# Substitutions in a nanobody against a Sigma-70-like protein

The target was a Sigma-70-like protein from Dinghuibacter silviterrae, possibly a single domain of it: MDMSIQKTPEHDLSDLLTGIRKGDLFAFKKVVALYQDFVNEACFAVLRNKDQAIEAGSRVFQMLWDNRSDISSRTLIKTYLTMAAYEVCKAQRRGSVPETPAIIPREKRTVRR

The starting binder was a nanobody (VHH): QVQLVESGGGLVQAGGSLRLSCAASGFTVSTHFIYWYRQAPGKEREWVAAIIGPVDLTRYADSVKGRFTISRDNAKNTVYLQMNSLKPEDTAVYYCNVPKVGPGGSVYDYWGQGTQVTVSA

The predicted pose of the binder on its target:
């Protein structure tokens, strides 16, 4: 069986993350569309306010974009976005500037987890 | 150096419209996230709208959705907030904001001086 022919959702995401690293706006727009509800729900769980969660979610995607040079096809994007959501929401509560996640979560050897 | 200058505020009757401008220098609006906030007397500053500059996507607080529209003119390096169907509760000083990534990936916030919007009944 030829294991290399069939693309999976994880492989398509790998291409998108590579594109983000290179500054590909189409790739970034797709990642926003795929994860905006996830991010908003993560922020809402912390902030318990819909408008504040949407505001924080926008800042989460800004953090992803501004730090795109640290992103690769091996980045665990949901984990990264969850960590970023925590930092953004924490900073929003303190009225301070959010810090980027200290550790970029990555797959160890495969694109499938 | 980054500067943001808001303009276009004023006194308007309820049901009226205003367009706010945020003229930017020191960075390019098309490549940045730009936010509008407002602060009414005696209240905390609250988020109103955002434009995700690189992909031109927009987000709005529920209280303004359908009435306010954020947009930009890249040639003028300016972001706009079109405010329609204004209500007395929209009375506030309006600020534009651009977060900027600093050394080590930290975000710096740049704010304008604000423009007053007053909506009379």
């Amino acid at each position: 069986m030829d294991m290399s022919i069939q693309k999976t959702p994880e492989h398509d995401l790998s291409d998108l993350l590579t594109g983000i690293r290179k500054g590909d706006l189409f790739a970034f727009k797709k990642v926003v569309a795929l994860y905006q509800d996830f991010v908003n729900e993560a922020c809402f769980a912390v902030l318990r306010n819909k408008d504040q969660a949407i505001e924080a979610g926008s800042r989460v995607f800004q953090m992803l974009w501004d730090n795109r040079s640290d992103i690769s096809s091996r980045t665990l994007i949901k984990t990264y976005l969850t960590m970023a959501a925590y930092e953004v929401c924490k900073a929003q509560r303190r009225g301070s500037v959010p810090e980027t996640p200290a550790i970029i979560p990555r797959e160890k050897r495969t694109v499938r987890r | 150096q980054v500067q943001l200058v808001e303009s276009g505020g004023g006194l308007v009757q309820a049901g009226g419209s205003l367009r706010l401008s945020c003229a930017a220098s020191g960075f390019t609006v098309s490549t940045h996230f730009i936010y509008w906030y407002r602060q009414a007397p005696g209240k905390e500053r609250e988020w109103v709208a955002a434009i995700i500059g690189p992909v031109d996507l927009t987000r709005y607080a529920d209280s303004v959705k359908g009435r306010f529209t954020i947009s930009r003119d890249n040639a003028k390096n300016t972001v706009y907030l079109q405010m329609n169907s204004l209500k007395p509760e929209d009375t506030a000083v309006y600020y534009c904001n651009v977060p900027k990534v600093g050394p080590g990936g930290s975000v710096y916030d740049y704010w304008g001086q604000g423009t007053q919007v007053t909506v009379s009944a």

All structures and effects on binding came from computational prediction, with none measured in the laboratory. Residues are numbered sequentially along each chain, without an antibody numbering scheme.

The site was largely helical. Binder Phe33 in CDR1, with Pro54, Val55 and Leu57 in CDR2, covered a mostly nonpolar patch that included target Leu25, Phe28, Lys29, Phe61 and Trp65. Binder Tyr35 and CDR3 met a polar stretch around target Arg59 and Gln62, while the framework lay against target Lys50, Asp51, Ile54 and Glu55. Each step applied several substitutions to the template, meaning the best design up to that point.

## Step 1: Phe33Tyr, Pro99Tyr, Gly104His, Val107Leu

Of the template and this variant, the template was by far the better predicted binder. Binder Phe33 had nestled among target Phe28, Phe61 and Trp65, and the backbone of Pro99 in CDR3 had hydrogen-bonded to target Gln62. The variant could not be placed reliably on the target. An added hydroxyl at 33 or a bulky ring at 99 may have disturbed the fit.

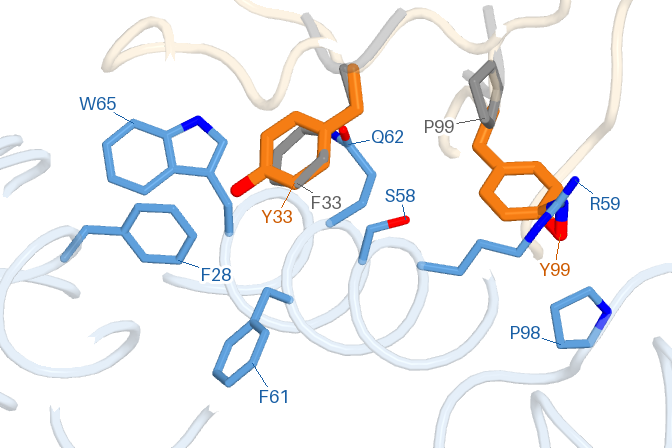
Phe33Tyr and Pro99Tyr, with old side chains in gray, new ones in orange, and target residues including Phe28, Gln62 and Trp65 in blue. In every panel, a dashed line is a polar contact in that particular model; the text follows the consensus of the predictions, so the two can differ.

## Step 2: Pro54Tyr, Leu57Ile, Gly105Tyr

With these substitutions made, the template remained much the better binder in the prediction. Binder Pro54 had rested on target Trp65 and binder Leu57 on target Lys29, whereas Gly105 in CDR3 had no steady partner. No dependable binding mode emerged. Proline and glycine both shape loops, so their replacement may have altered CDR2 or CDR3.

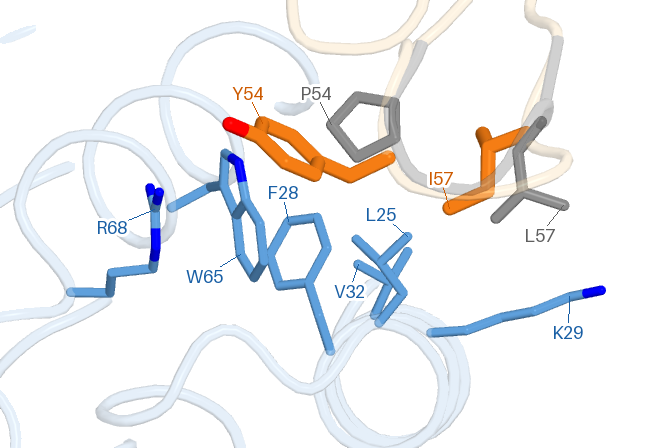
Pro54Tyr and Leu57Ile, overlaid on the template's pose, near target Lys29 and Trp65.

## Step 3: Tyr35Asn, Leu57Tyr, Val107Ile

Predicted binding was greatly diminished by this set. Binder Tyr35 had lain against target Ser58 and Arg59, hydrogen-bonding to the latter's backbone and to target Gln62. Asparagine is polar but probably too short to do the same, although the variant's uncertain placement left the cause open.

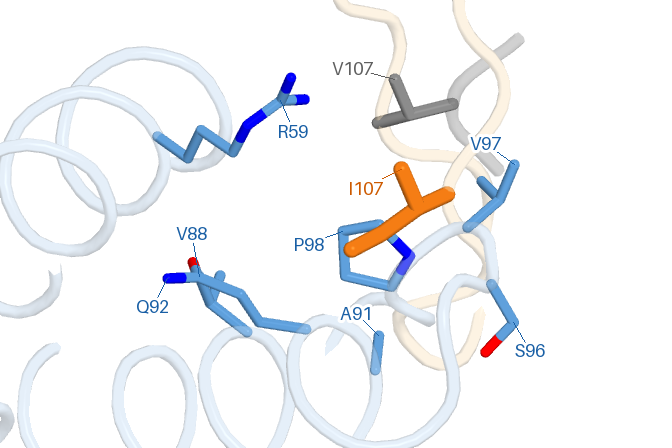
Val107Ile, overlaid on the template's pose, with target Ala91, Ser96 and Val97.

## Step 4: Tyr35Lys, Ile52Val, Val107Ile, Asp109Gln

Between this variant and the template, the prediction strongly favored the template. Asp109 in CDR3 had formed a salt bridge with target Arg59, and Ile52 in CDR2 had grazed target Phe28. No convincing complex formed. Removing the acid while placing a lysine near the same arginine plausibly turned attraction into repulsion.

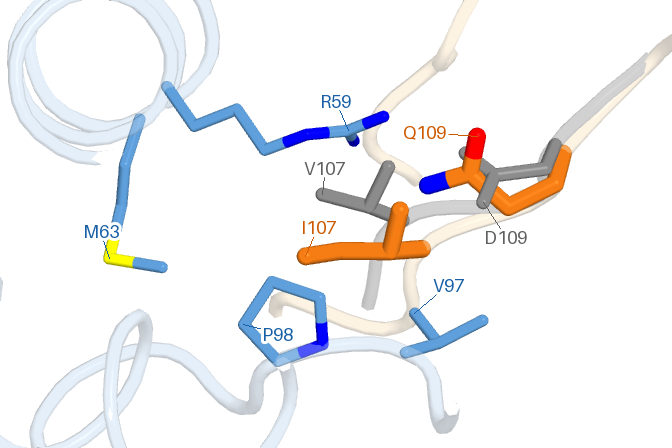
Asp109Gln and Val107Ile, overlaid on the template's pose, with target Arg59, Met63 and Val97.

## Step 5: Phe33Ile, Pro54Ala, Pro99Glu

Making these changes left the template far ahead in modelled binding. Binder Phe33 and Pro54 had both touched target Trp65, and smaller side chains may have covered it poorly. Glutamate also removed proline's backbone constraint beside target Gln62. The variant had no reliable orientation in which to check either idea.

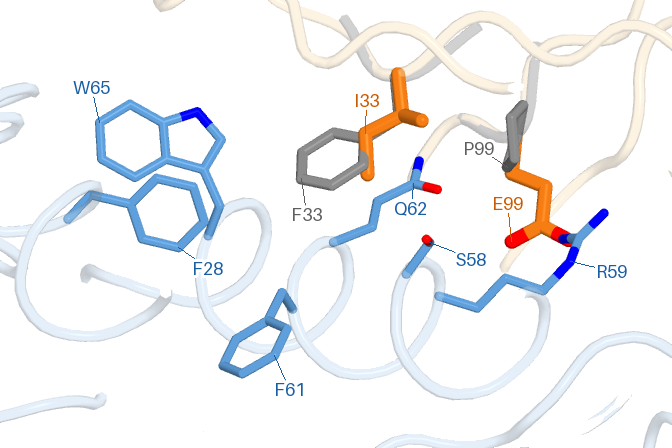
Phe33Ile and Pro99Glu, overlaid on the template's pose, near target Phe61, Gln62 and Trp65.

## Step 6: Tyr35Arg, Val55Gln, Gly105Ser, Val107Tyr

Computed binding fell sharply with this combination, and the binder's position became uncertain. The substitution at binder Tyr35 put a positive charge where a ring had met target Arg59. The one at binder Val55 put an amide where a nonpolar group had met target Leu25 and Lys29. Either could have been a mismatch.

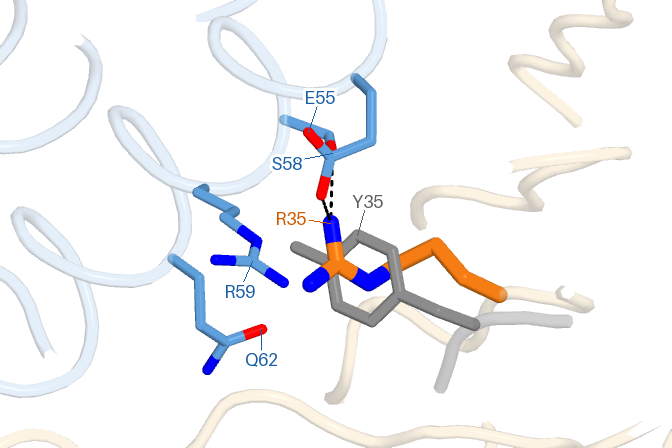
Tyr35Arg beside target Glu55, Ser58, Arg59 and Gln62.

## Step 7: Thr31Asp, Pro54Leu, Asp109Tyr

Of the two designs, the template was expected to bind far better. Thr31 in CDR1 had only brushed target Trp65, against which binder Pro54 sat. Tyrosine at 109 could not preserve the salt bridge to target Arg59, a likely cost, but no trustworthy complex was available to distinguish the three effects.

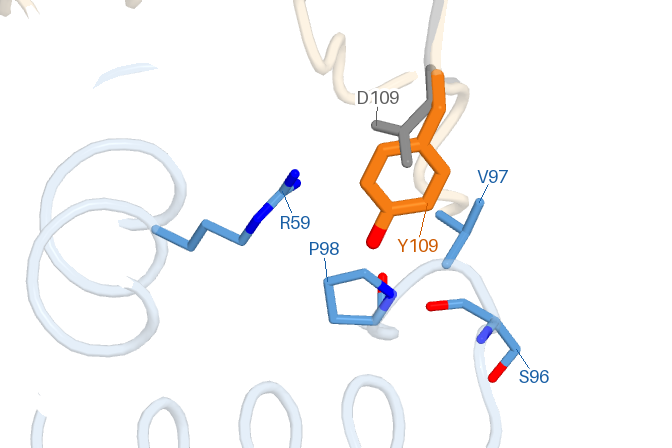
Asp109Tyr, overlaid on the template's pose, with target Arg59, Val97 and Pro98.

## Step 8: Phe33Arg, Val55Thr, Arg59Tyr

With these substitutions, the template was roughly matched as a predicted binder, and it was retained. In a shifted pose, binder Arg33 gave up the aromatic contacts but still touched target Gln62 and formed a salt bridge with target Asp66. Binder Thr55 met target Leu25 and Phe28, with a backbone hydrogen bond to target Lys29. Binder Tyr59, in CDR2, preserved the arginine's hydrogen bond to target Gln36 and its contact with target Ile54, and also reached target Ser58.

Binder Tyr35 exchanged its hydrogen bond to the target's Arg59 backbone for one to Ser58. The new interactions seemingly offset those lost, so position 33 did not have to be aromatic in this setting.

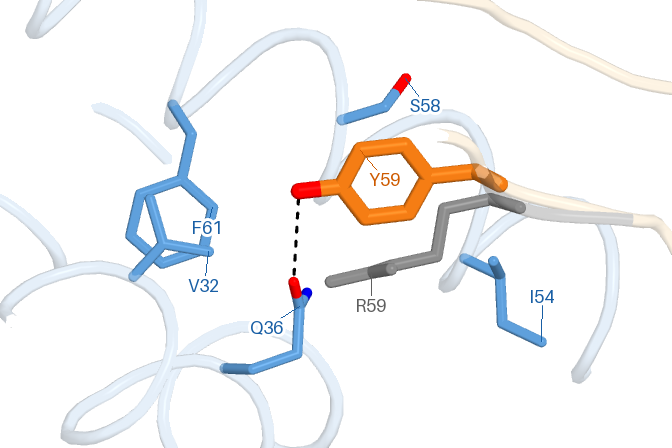
Binder Arg59Tyr near target Gln36, Ile54 and Ser58.

## Step 9: Tyr35Ile, Val55Ile, Gly105Ser

Modelled binding was much weakened by this set, which gave no well-defined complex. Isoleucine at binder position 35 could not supply tyrosine's hydrogen bonds to target Arg59 and Gln62. That looked more disruptive than one extra carbon beside target Leu25, though the step did not separate them.

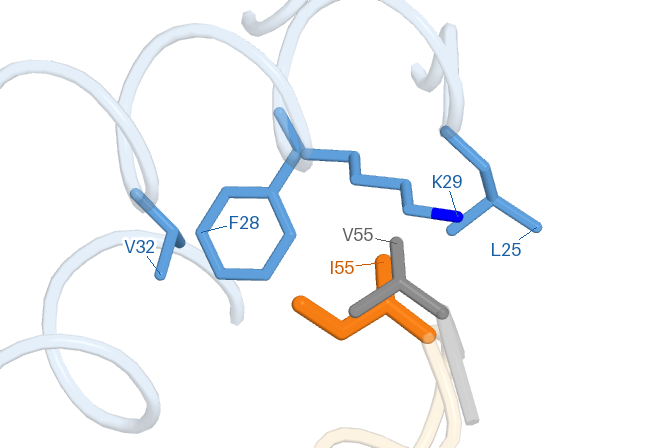
Val55Ile with target Leu25, Phe28, Lys29 and Val32.

## Step 10: Ser30Glu, Leu57Phe, Val101Ile, Tyr108Val

Compared with this variant, the template was much the stronger predicted binder. Binder Leu57 had touched target Lys29, and Val101 in CDR3 had touched target Asp66; the other two positions had no stable contacts. The variant found no reliable placement. A rigid ring at 57 might have fitted badly, but the contacts offered no clear explanation.

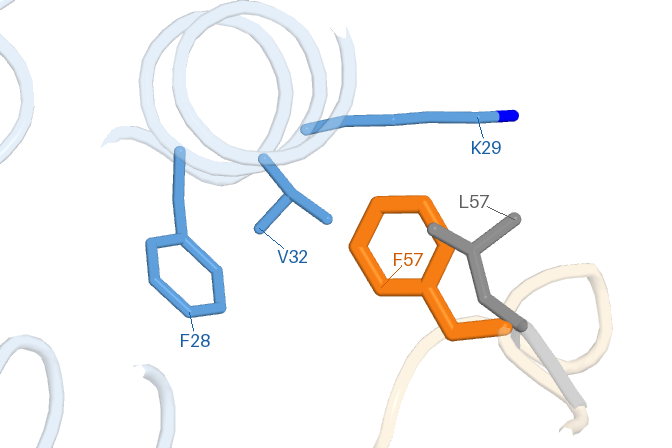
Leu57Phe, overlaid on the template's pose, near target Phe28, Lys29 and Val32.

## Step 11: Phe33Tyr, Tyr35Ala, Gly104Ala, Asp109Tyr

Once these changes were applied, the template kept a wide lead in computed binding. The variant, which could not be positioned with confidence, lacked both the ring of binder Tyr35 and the charge of binder Asp109. Depriving target Arg59 of both partners was a plausible cause.

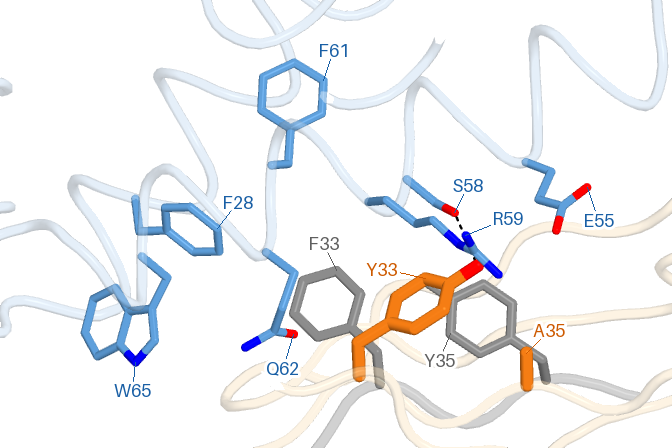
Phe33Tyr and Tyr35Ala with target Phe28, Arg59, Gln62 and Trp65.

## Step 12: Val55Ile, Lys100Ile, Gly104Ser

Predicted binding was enhanced by these substitutions, and the variant became the template. The pose shifted, and binder Ile55 kept valine's contacts with target Leu25 and Lys29 while adding target Phe28 and Val32. In CDR3, Ile100 lost lysine's glancing contact with target Gln62, and position 104 still had no steady partner.

Fuller coverage of the nonpolar patch was the likeliest explanation, although Val55Ile was not tested alone. Its presence here also pointed to Tyr35Ile or Gly105Ser as the trouble in step 9.

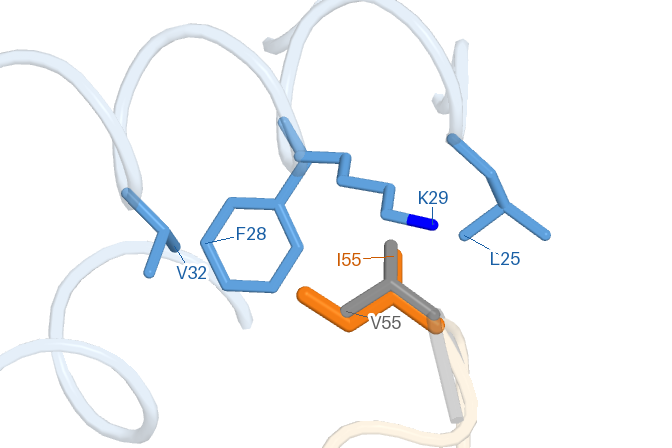
Val55Ile beside target Leu25, Phe28, Lys29 and Val32.

## Step 13: Ile52Met, Ser104Gly, Asp109Glu

Of the template and this variant, the variant was by far the better predicted binder, and all three substitutions were carried forward. The pose moved again. Where binder Ile52 had only grazed target Phe28, methionine settled against target Val32 and Ser58. Binder Glu109 maintained the salt bridge to target Arg59, and the restored Gly104 made no consistent contact.

A longer, unbranched side chain at 52 may have filled space that isoleucine could not reach, but its share of the gain was not isolated.

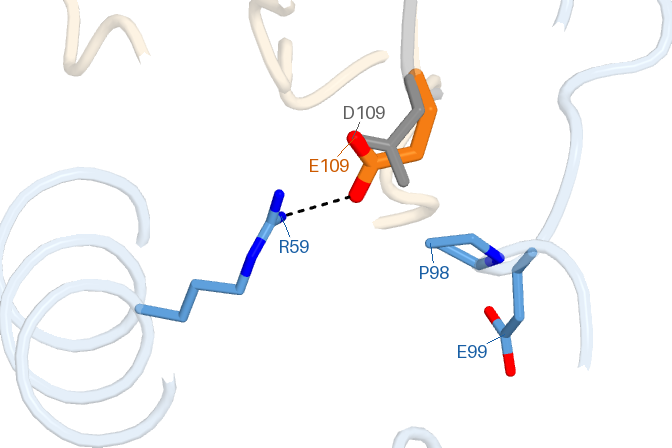
Asp109Glu, with the old binder overlaid on the new pose, near target Arg59, Pro98 and Glu99.

## Step 14: Phe33Leu, Ala50Tyr, Arg59Tyr

With this set in place, the template remained far superior in predicted binding. Ala50 in CDR2 had sat just within reach of target Ser58, so tyrosine may have crowded that helix. Leucine at 33 also offered less surface to target Phe28 and Phe61. No credible pose resulted. Binder Arg59Tyr had been tolerated in step 8, making it a weaker suspect.

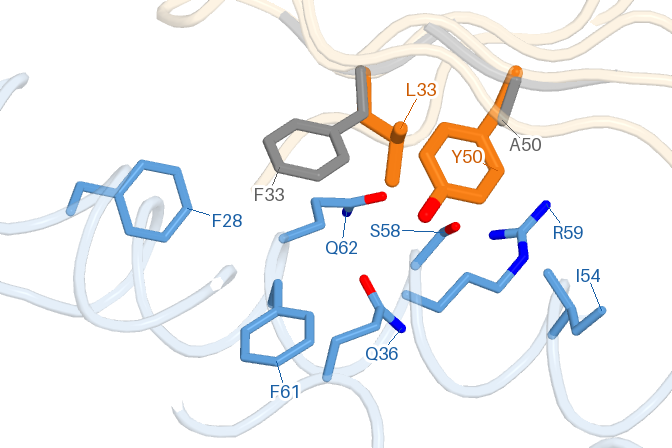
Phe33Leu and Ala50Tyr, overlaid on the template's pose, near target Phe28, Ser58 and Phe61.

## Step 15: Ile100Lys, Val101Ile, Tyr108Thr, Glu109Asp

Modelled binding improved with this combination, which became the template. Binder Val101 had rested on target Asp66. In the shifted pose, Ile101 lay against target Arg59, Gln62 and Met63 and made backbone hydrogen bonds to target Asp66 and Asn67. The backbone of binder Gly102 also bonded to target Asn67, binder Phe33 regained target Trp65, and binder Pro99 moved its packing from target Gln62 to Arg59.

Binder Lys100 and Thr108 made only marginal contacts, and Asp109 kept the salt bridge. The gain probably reflected a closer seating of CDR3. Val101Ile had also appeared in step 10, so any benefit depended on the surrounding sequence.

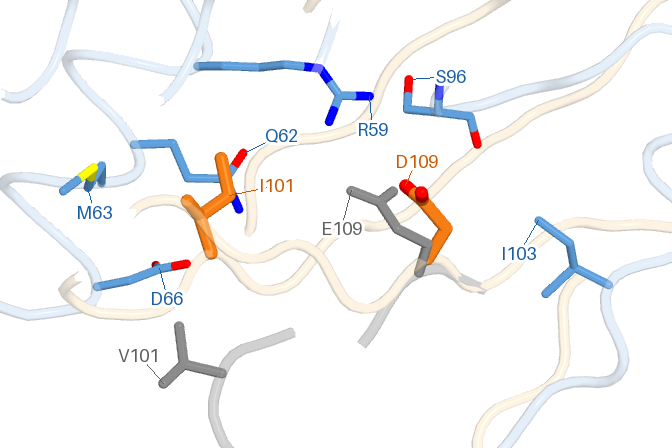
Val101Ile and Glu109Asp, with the old binder overlaid on the new pose, near target Arg59, Gln62, Met63 and Asp66.

## Step 16: Tyr35Met, Arg59Phe, Gly102Thr

Between the two designs, the prediction heavily favored the template. The new side chains at binder positions 35 and 59 retained bulk but lacked the groups that had hydrogen-bonded to target Gln62 and Gln36, respectively. Threonine at 102 may also have strained the backbone beside target Asn67. With no reliable complex, these causes could not be told apart.

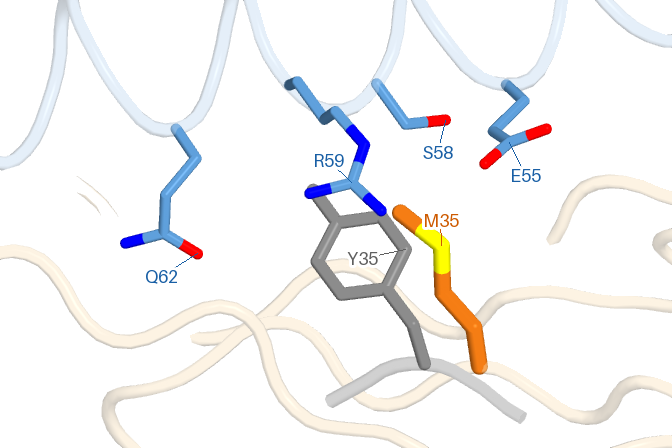
Tyr35Met with target Glu55, Ser58, Arg59 and Gln62.

## Step 17: Ile55Val, Pro99Leu, Gly104Ser

These substitutions left the template much the better binder by prediction. Binder Val55 no longer reached target Val32, and Ser104 lost glycine's faint contacts with target Met63 and Glu87. Binder Leu99 kept the backbone hydrogen bond to target Gln62 but leaned on target Val97 and Pro98 instead of Arg59. As the pose shifted, binder Ile101 traded its packing against target Arg59, Gln62 and Met63 for Asp66. Looser packing by both CDR2 and CDR3 probably contributed.

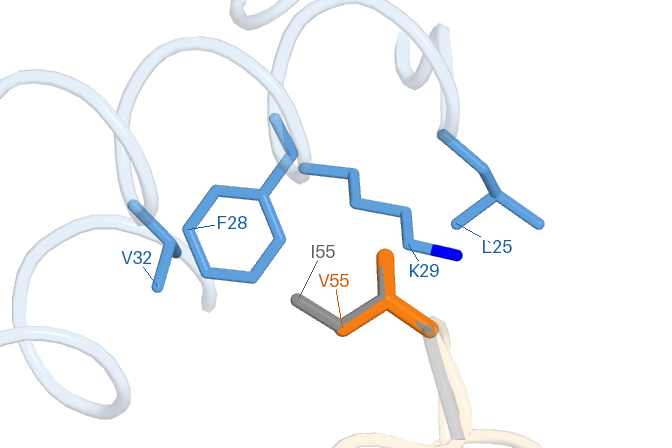
Ile55Val beside target Leu25, Phe28, Lys29 and Val32.

## The resulting design

The best design overall came from step 15: QVQLVESGGGLVQAGGSLRLSCAASGFTVSTHFIYWYRQAPGKEREWVAAIMGPIDLTRYADSVKGRFTISRDNAKNTVYLQMNSLKPEDTAVYYCNVPKIGPGGSVTDYWGQGTQVTVSA

It differed from the start by Ile52Met, Val55Ile, Val101Ile and Tyr108Thr, and was predicted to bind far better. Its confidently modelled interface also reached a target loop, where binder Arg45 hydrogen-bonded to the backbone of target Val97 and binder Tyr110 touched target Pro105.

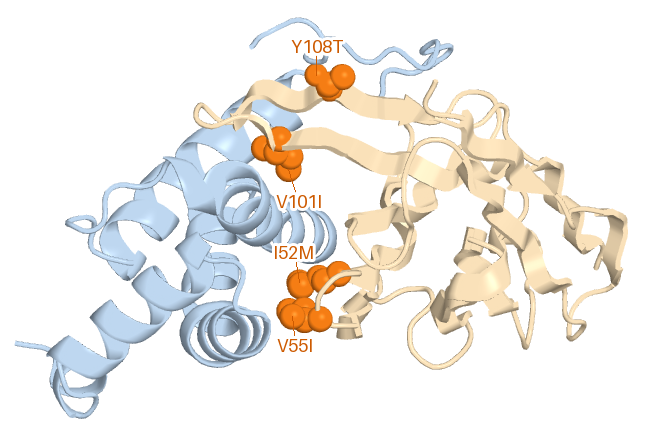
The final complex, with the target in pale blue, the binder in pale orange, and side chains that differ from the start as orange spheres.

## What this target wants from a binder

Because substitutions always came in groups, the preferences at single positions are inferences. On the patch around target Leu25, Phe28, Val32 and Trp65, the predictions favored close nonpolar packing from binder Phe33, Met52, Pro54 and Ile55, with Leu57 alongside. Arginine at 33 was tolerated in one combination, where it reached target Asp66.

Around target Arg59 and Gln62, they favored a ring with a hydroxyl at binder position 35, proline at 99, and either acid at 109. Binder Ile101 and Gly102 extended the interface to target Asn67 through backbone hydrogen bonds, while binder position 59 suited a hydrogen-bonding side chain facing target Gln36. Framework Tyr37, Trp47 and Asp62 engaged the stretch from target Lys50 to Arg59 but were never varied.

The predictions disfavored every combination that replaced binder Tyr35, Pro54, Leu57 or Pro99 or removed the charge at 109, as well as the only one that enlarged Ala50. They favored keeping those residues and making modest nonpolar changes at 52, 55 and 101 that reached more of the target's surface.